# Nanobody changes against lipoprotein LpqN

The target was lipoprotein LpqN from Mycobacteriaceae.

Target sequence: MKATTRTAAILAMLTLVTASCTRVVEDAQAVPGQDLLEAAATDNPDCEEVDAQLATVDSRNPDEPVLKVPQPDGWERTTMMDSELIRFAMANPALGTPEFAPTAVVTLESGPGNEDPEVVFSSQRDALESGLGATDISVESHTLCGLPAETIHYQMPPMGLVAPHPAMVTAAVLHTDDMTFVAAVTVQTTDPANPAYQRDAETILSGFQMLPPTKG

Starting nanobody, numbered sequentially along the chain: QVQLVESGGGLVQAGGSLRLSCAASERTFNYVMFGWFRQAPGKEREFVAAINVFAGSTDYADSVKGRFTISRDNNKNTISLQMNSLKPEDTAVYYCAALSFTDQGGVIYLEEHWGQGTQVTVSS

This is the structural model for those sequences.
Amino acid sequence: MKATTRTAAILAMLTLVTASCTRVVEDAQAVPGQDLLEAAATDNPDCEEVDAQLATVDSRNPDEPVLKVPQPDGWERTTMMDSELIRFAMANPALGTPEFAPTAVVTLESGPGNEDPEVVFSSQRDALESGLGATDISVESHTLCGLPAETIHYQMPPMGLVAPHPAMVTAAVLHTDDMTFVAAVTVQTTDPANPAYQRDAETILSGFQMLPPTKG
Amino acid sequence: QVQLVESGGGLVQAGGSLRLSCAASERTFNYVMFGWFRQAPGKEREFVAAINVFAGSTDYADSVKGRFTISRDNNKNTISLQMNSLKPEDTAVYYCAALSFTDQGGVIYLEEHWGQGTQVTVSS
Repeated sequence: MKATTRTAAILAMLTLVTASCTRVVEDAQAVPGQDLLEAAATDNPDCEEVDAQLATVDSRNPDEPVLKVPQPDGWERTTMMDSELIRFAMANPALGTPEFAPTAVVTLESGPGNEDPEVVFSSQRDALESGLGATDISVESHTLCGLPAETIHYQMPPMGLVAPHPAMVTAAVLHTDDMTFVAAVTVQTTDPANPAYQRDAETILSGFQMLPPTKG
Repeated sequence: QVQLVESGGGLVQAGGSLRLSCAASERTFNYVMFGWFRQAPGKEREFVAAINVFAGSTDYADSVKGRFTISRDNNKNTISLQMNSLKPEDTAVYYCAALSFTDQGGVIYLEEHWGQGTQVTVSS
């Protein structure tokens, strides 16, 4: 699986170059091919591989972590909610109800200093419980790309416009020399029993990547 | 803060038509659903119509299906409800509502917005 996934990802990049410039690709493949494969493997050694294309989340400056999010078939990127906080959003209309399509939303926050990840996670749990009024909160501590991470399953409070439904958020914390970054991916649907949603949500959350800044 | 403002209500005779409009104070970039609801005196608020922003699909209560049409004008940031073949049973306060994303501590969740309502009275 790892070798096949790494080969598939690298072949996609090499195939794109090969399709565009066959003469150049042959030269590039001979000279930089091993370095490209090694660089790709080194970039993602602690990240879980998943069976979906990874979308790169646009960065607002070079000191930010590199974020990548799995985009399973049927999930459509929308930029209409993009902001300083919301860095990527997508929805899958085919898995939804007429009123609501499942969504996945990526956020990135930062602050000065070397904040303890548990303080960050506790603050997020408090925001869900006290701020939102979420119930049935279940917490799983884990790692994401080698970073401290937490996944929270919760129940949205009753609403008038949409049926009560569960949601999940995975957050990860990355420190640079002088900053703490917190990335989070929130997924939700009003049709949680749908097996395709369940599979896609697991893929999105487990395959999300948070990597050190490229030059930072 | 987003505000929804309904207009177009009034008095109409049975068999007539009205067009309700709902304007949002801000552009609706973050909205995922718009809907119309109504509440007659002594009754619970009930669903009338909705449009899903991502899919563009619409849904209607059985009692209005075929008579009412919900539509969105992206250029004017308005949602409309065309009501034809009105019946006395359609008499109610009609509310525009929207569902949007909001943030708390980096976690995205849904927030409801409701208009103040507009009266529709259908005389026999």

Every structure and binding outcome here came from prediction rather than measurement.

## 1. Isoleucine 108 to arginine

The first mutant changed binder isoleucine 108, a CDR3 residue resting against target Ile86 and Thr107, to arginine. It was predicted to bind worse than the parent sequence, meaning the best design so far, and was dropped. No reliable pose emerged, but a charged side chain probably suited this largely nonpolar patch poorly.

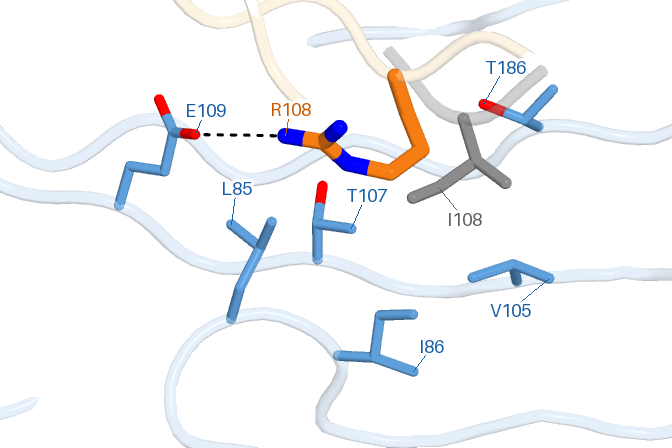
Isoleucine 108 to arginine near target Ile86, Val105 and Thr107, with the old side chain gray, the new one orange and target residues blue. In every panel, a dashed line is a polar contact in that particular model; the description keeps to bonds found in a majority of the models.

## 2. Glycine 105 to histidine

Glycine 105 in CDR3, which only grazed target Glu109 and Gln124, became histidine. Predicted affinity fell sharply, and the change was discarded. The complex could not be modelled with confidence. Glycine may have been needed for its small size, or for a backbone turn that other residues adopt less easily.

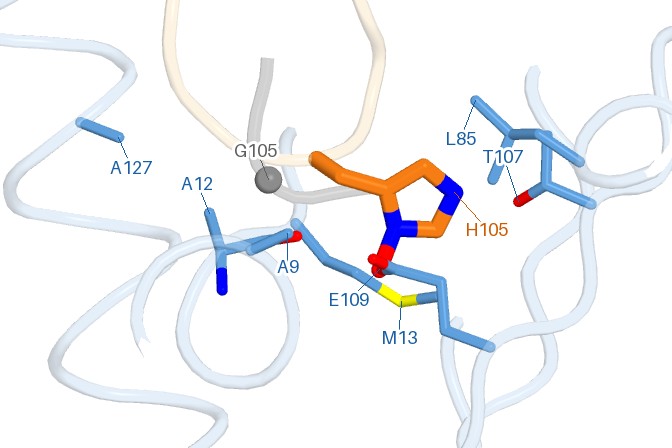
Glycine 105 to histidine, with target Leu85, Glu109 and Ala127.

## 3. Phenylalanine 101 to alanine

Phenylalanine 101 in CDR3 lay against target Met81, Thr103 and Val105 and was changed to alanine. Set against the parent sequence, the mutant's computed binding was far inferior, so it was not kept. Its placement was uncertain, but a methyl group presumably could not cover the surface that the aromatic ring had buried.

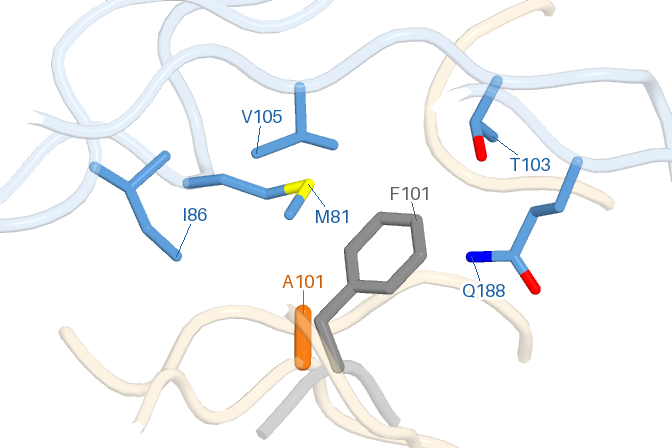
Phenylalanine 101 to alanine, with target Met81, Thr103 and Val105.

## 4. Glutamate 112 to tryptophan

Glutamate 112 in CDR3 was changed to tryptophan. The glutamate had touched target Met159, Gly160 and Leu161, hydrogen bonding to the backbone of Gly160 and Leu161. The binder bearing tryptophan was expected to engage the target far less tightly and was set aside. No dependable structure resulted. Tryptophan is bulky and cannot accept hydrogen bonds as a carboxylate does, which likely mattered at this loop.

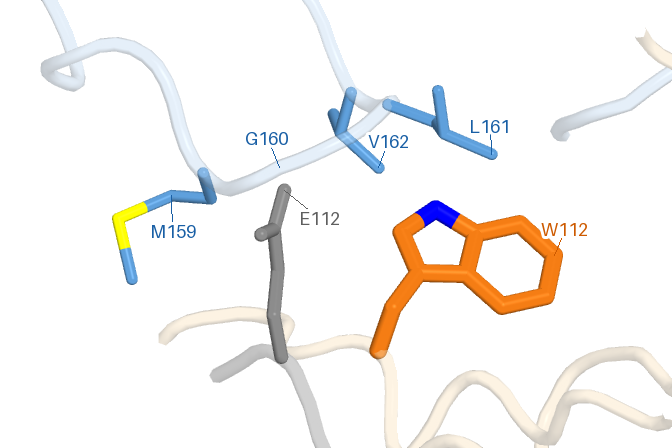
Glutamate 112 to tryptophan, beside target Met159 through Val162.

## 5. Alanine 55 to glycine

Alanine 55 in CDR2, which sat against target Pro93, became glycine. This form was predicted to grip the target more tightly and became the parent sequence. Gly55 only brushed the proline, while elsewhere the backbone of binder Gly105 gained a hydrogen bond to target Gln124. The local contacts did not explain the gain, though glycine may have eased the CDR2 turn.

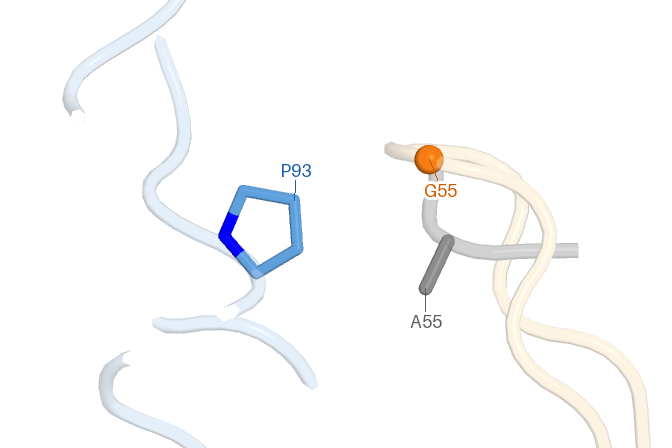
Alanine 55 to glycine, beside target Pro93.

## 6. Phenylalanine 29 to arginine and asparagine 52 to glutamine

This mutant changed phenylalanine 29 to arginine in CDR1 and asparagine 52 to glutamine in CDR2. The phenylalanine had skimmed target Met80 and Met81, and the asparagine had rested on target Glu99. Once both were introduced, the nanobody became a tighter binder in the prediction, and both were carried forward.

Arg29 made no consistent target contact. Gln52 lay against target Phe100 and hydrogen bonded to the backbone of target Thr97, Pro98 and Ala101. The bond from binder Gly105 disappeared, as did the packing of binder Glu112 and Trp114 against target Leu161. Glutamine's extra methylene plausibly brought its amide within reach of more backbone partners, but neither change was tested alone.

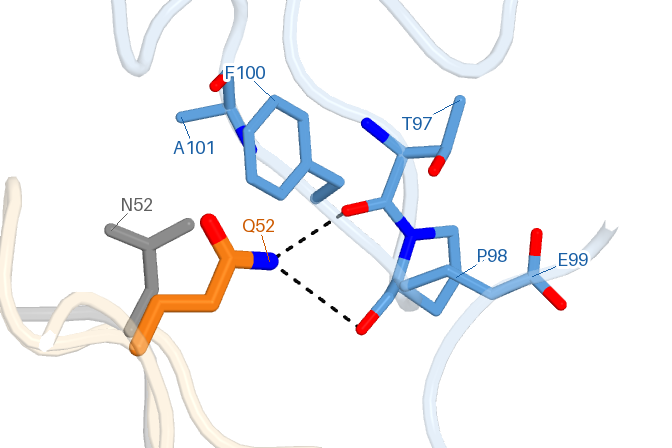
Asparagine 52 to glutamine, beside target Thr97 through Ala101.

## 7. Glutamate 112 to serine

Binder glutamate 112, still touching target Met159 and bonded to the backbone of Gly160 and Leu161, was changed to serine. The mutant was predicted to bind worse and was dropped. Ser112 hydrogen bonded to the backbone of target Met159 and Leu161. Some contacts formed elsewhere, but binder Leu110 lost target Met159. Serine seemed a partial substitute, preserving backbone bonding without glutamate's reach or charge.

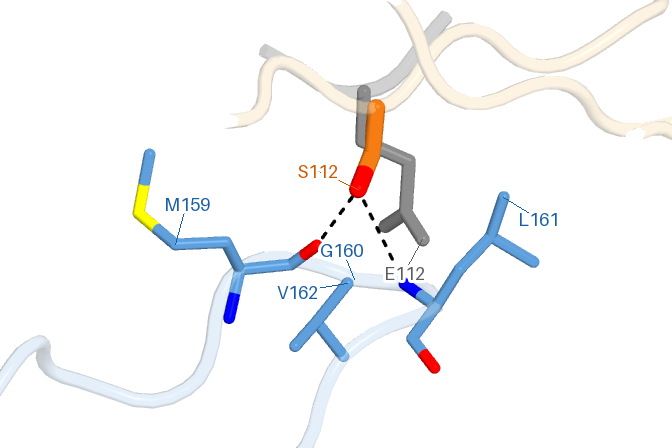
Glutamate 112 to serine, with target Met159, Gly160 and Leu161.

## 8. Leucine 110 to valine

Leucine 110 in CDR3, nestled among target Phe100, Met159 and Gln188, became valine. Computed affinity fell steeply, and the parent sequence stayed. Of those partners, Val110 kept only Met159. Valine is also hydrophobic, but was probably too short to fill the pocket, and renewed packing of binder Glu112 and Trp114 against target Leu161 did not appear to compensate.

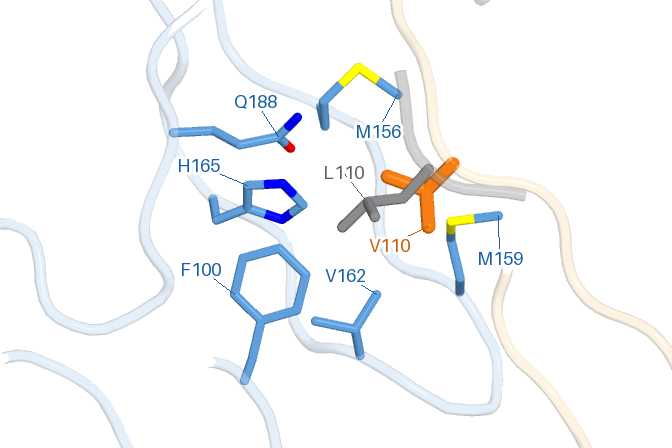
Leucine 110 to valine, with target Phe100, Met159 and Gln188.

## 9. Glutamine 104 to leucine and leucine 110 to glycine

Within CDR3, glutamine 104 was changed to leucine and leucine 110 to glycine. The former had touched target Ala127, and the latter target Phe100, Met159 and Gln188. Compared with the parent sequence, modelled binding was far inferior, and neither change was kept. Leu104 still met target Ala127, while Gly110 hardly reached target Met156 and Met159. An emptied pocket would agree with the valine result, although the change at 104 may also have contributed.

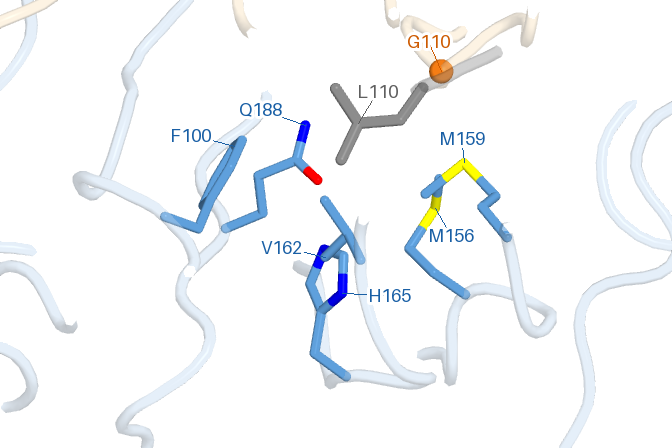
Leucine 110 to glycine, with target Phe100, Met156, Met159 and Gln188.

## 10. Aspartate 103 to glutamate and valine 107 to arginine

Aspartate 103, against target Leu85, became glutamate, and valine 107, against target Gln124 and Leu128, became arginine. The binder bearing these CDR3 changes was predicted to engage the target much less tightly and was discarded.

Glu103 kept its contact but lay near the like charge of target Glu109, and Arg107 lost target Leu128. The binder shifted, and its Gln52 lost the bond to target Pro98. Charge repulsion, lost hydrophobic contact or both could have been responsible.

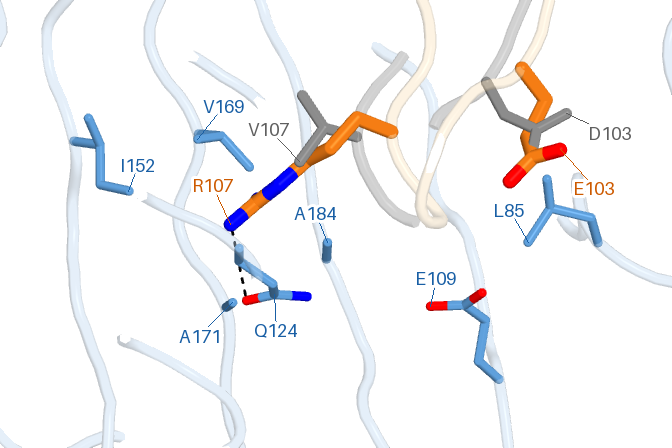
Aspartate 103 to glutamate and valine 107 to arginine, with target Leu85, Glu109 and Gln124.

## 11. Asparagine 30 to isoleucine

Asparagine 30 in CDR1, which leaned on target Met81, was changed to isoleucine. This form was expected to grip the target far less tightly and was not retained. Ile30 still touched the methionine, and binder Gln52 added packing against target Ala101, so the contacts did not account for the loss. A branched, nonpolar residue may have disturbed the shape of CDR1.

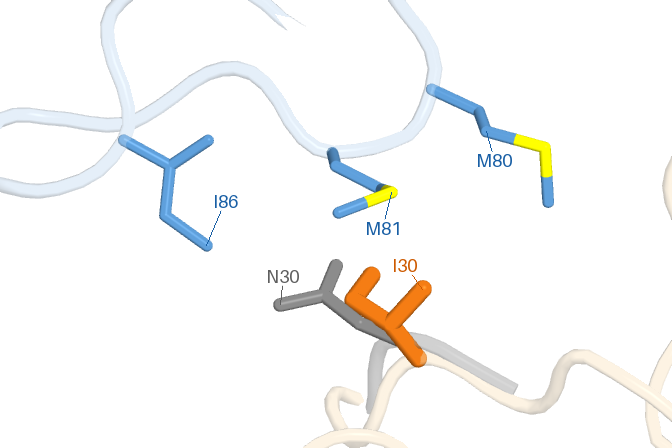
Asparagine 30 to isoleucine, with target Met80, Met81 and Ile86.

## 12. Asparagine 30 to leucine and leucine 99 to tryptophan

Here asparagine 30, beside target Met81, became leucine, and CDR3 leucine 99, against target Leu161 and Val162, became tryptophan. With both introduced, the nanobody became a much weaker binder in the prediction, and the pair was dropped.

Leu30 kept target Met81, and Trp99 met target Gly160 and Leu161. The binder moved, its Val53, Phe54 and Ala97 losing target Met80, Met81 and Leu161, respectively. The large indole may have wedged the surfaces apart, though replacing Asn30 had already appeared costly by itself.

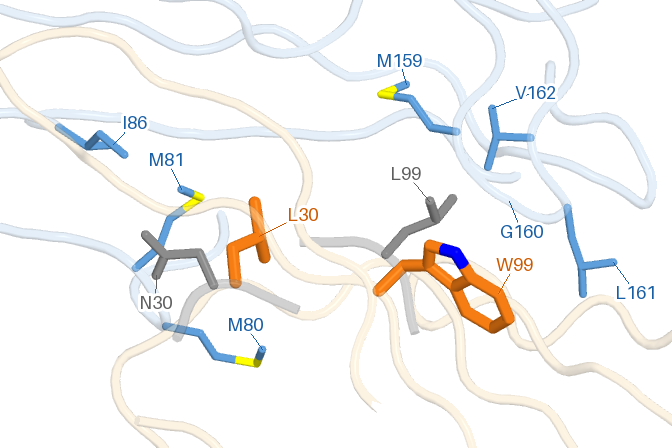
Asparagine 30 to leucine and leucine 99 to tryptophan, with target Met81, Gly160, Leu161 and Val162.

## 13. Glutamate 112 to aspartate

Binder glutamate 112, hydrogen bonded to the backbone of target Gly160 and Leu161, was changed to aspartate. The mutant was predicted to bind far worse and was set aside. Asp112 touched target Leu161 but made no such bonds. Since uncharged serine had retained backbone bonding at a smaller cost, hydrogen bond geometry probably mattered more here than negative charge.

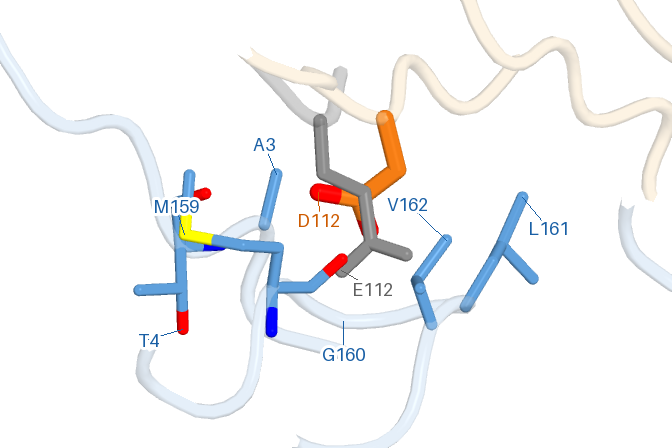
Glutamate 112 to aspartate, with target Met159, Gly160 and Leu161.

## 14. Glutamine 52 to tyrosine

Binder glutamine 52, which touched target Phe100 and bonded to the backbone of Thr97, Pro98 and Ala101, became tyrosine. Predicted affinity fell greatly, so glutamine stayed. Tyr52 lay against target Phe100 and Ala101 but hydrogen bonded only to Ala101, and the binder changed position. The rigid ring likely fitted this stretch of backbone less well than a flexible amide.

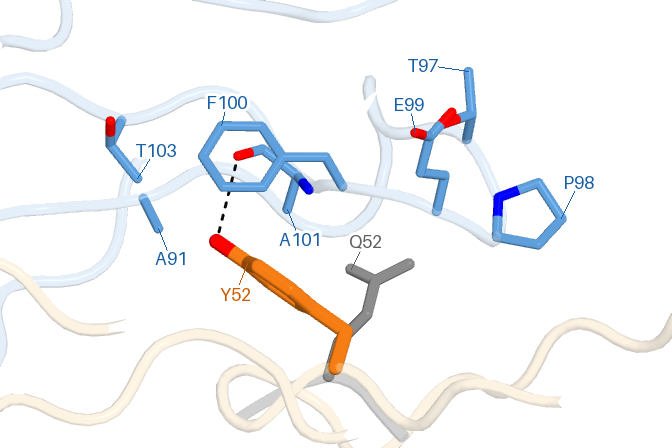
Glutamine 52 to tyrosine, with target Thr97, Pro98, Phe100 and Ala101.

## 15. Serine 57 to arginine

Serine 57 in CDR2, which had no persistent target contact in the parent sequence, was changed to arginine. The mutant's computed binding was superior, and it became the new parent sequence. Arg57 lay along target Thr97 and Pro98. No salt bridge appeared, so the benefit probably came from a longer side chain covering surface that serine had left open.

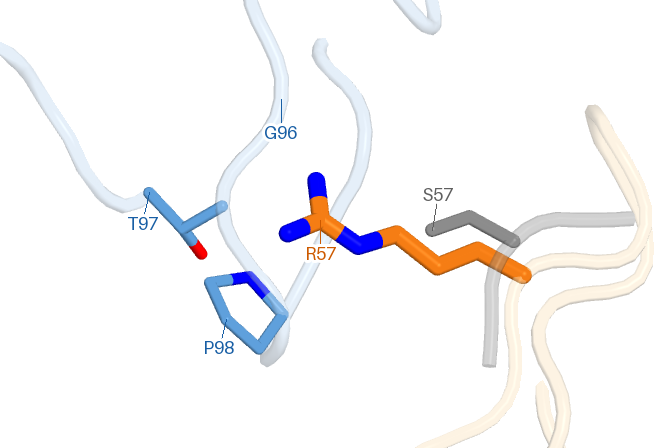
Serine 57 to arginine, with target Gly96, Thr97 and Pro98.

## 16. Leucine 110 to proline

Binder leucine 110, seated against target Phe100, Met159 and Gln188, became proline. The binder bearing it was modelled as engaging the target far less tightly and was discarded. Pro110 touched target Met156 and Met159, and the binder shifted, losing contacts made by its Gln52, Leu99 and Phe101. Like valine and glycine, proline probably underfilled the pocket, and it may also have distorted CDR3.

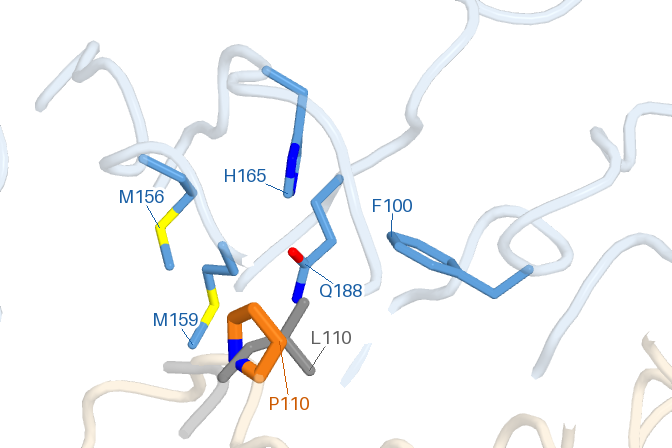
Leucine 110 to proline, with target Phe100, Met156, Met159 and Gln188.

## 17. Valine 32 to tyrosine and aspartate 103 to proline

This mutant changed valine 32 to tyrosine in CDR1 and aspartate 103 to proline in CDR3. The valine had grazed target Met81 and Phe100, and the aspartate had touched target Leu85, near the like charge of target Glu109. This form was predicted to grip the target far less tightly, and neither change was kept.

Tyr32 met target Phe100 and Thr103 and bonded to the backbone of Ala101, while binder Met33 lost target Phe100. Pro103 kept target Leu85 without the charge conflict. These mostly favorable contacts did not explain the result. Proline may have strained the loop, or tyrosine may have crowded its neighbors.

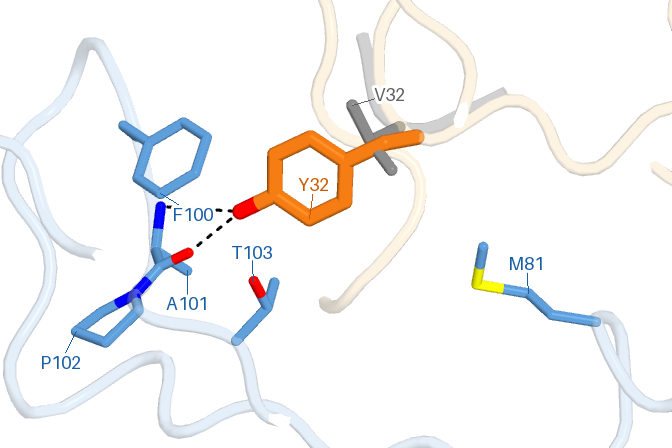
Valine 32 to tyrosine, with target Phe100, Ala101 and Thr103.

## 18. Leucine 99 to phenylalanine

Binder leucine 99, in contact with target Leu161 and Val162, was changed to phenylalanine. Once it was introduced, the nanobody became a far weaker binder by prediction, and leucine was retained. No trustworthy pose was obtained. Together with the tryptophan mutant, this suggested too little room for an aromatic ring.

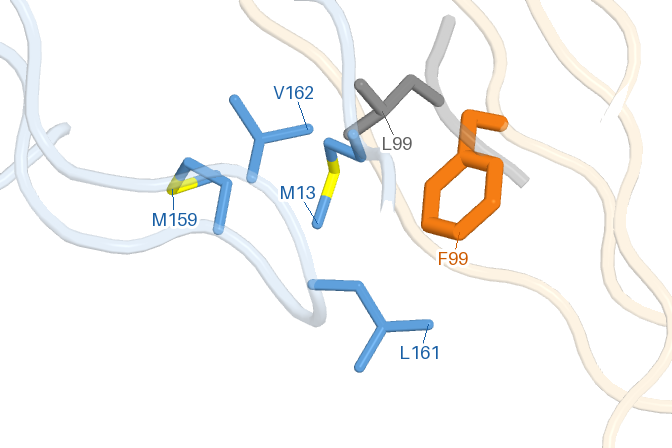
Leucine 99 to phenylalanine, with target Met159, Leu161 and Val162.

## Final design

The best design came from mutant 15 and was predicted to bind far better than the start, with a confidently modelled interface. It carried phenylalanine 29 to arginine, asparagine 52 to glutamine, alanine 55 to glycine and serine 57 to arginine.

Final sequence: QVQLVESGGGLVQAGGSLRLSCAASERTRNYVMFGWFRQAPGKEREFVAAIQVFGGRTDYADSVKGRFTISRDNNKNTISLQMNSLKPEDTAVYYCAALSFTDQGGVIYLEEHWGQGTQVTVSS

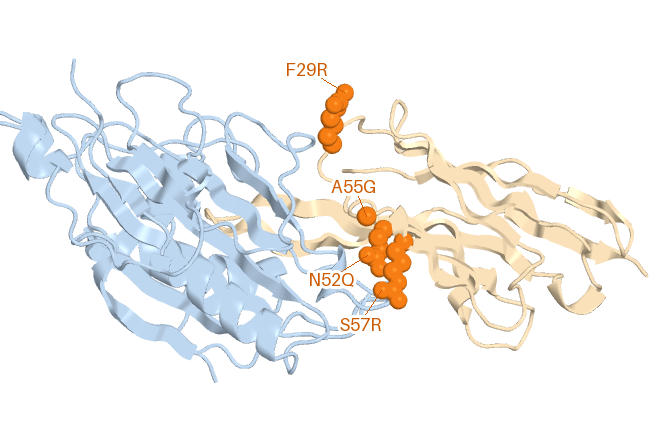
The whole final complex, with the target pale blue, the binder pale orange and side chains that differ from the start as orange spheres.

## What the target wanted

The predictions favored closely fitted hydrophobic side chains in CDR3: Leu99 against target Leu161 and Val162, Phe101 against target Met81, Thr103 and Val105, Ile108 against target Ile86 and Thr107, and Leu110 among target Phe100, Met159 and Gln188. In the final model, binder Met33 and Phe37 also covered target Leu161, and binder Val53 and Phe54 covered target Met80 and Met81, though these positions were never varied.

They also favored flexible polar side chains able to reach the target's backbone, with binder Gln52 bonding to target Thr97, Pro98 and Ala101, and binder Glu112 to target Gly160 and Leu161. CDR2 was the most receptive loop, preferring glycine at 55 and a long arginine at 57.

The predictions disfavored shrinking binder positions 101, 110 or 112, placing aromatic rings at 52, 99 or 112, and introducing arginine at 108, histidine at 105 or isoleucine at 30. Even leucine 110 to valine and glutamate 112 to aspartate carried large predicted costs, suggesting that a side chain needed suitable length and shape as well as suitable chemistry.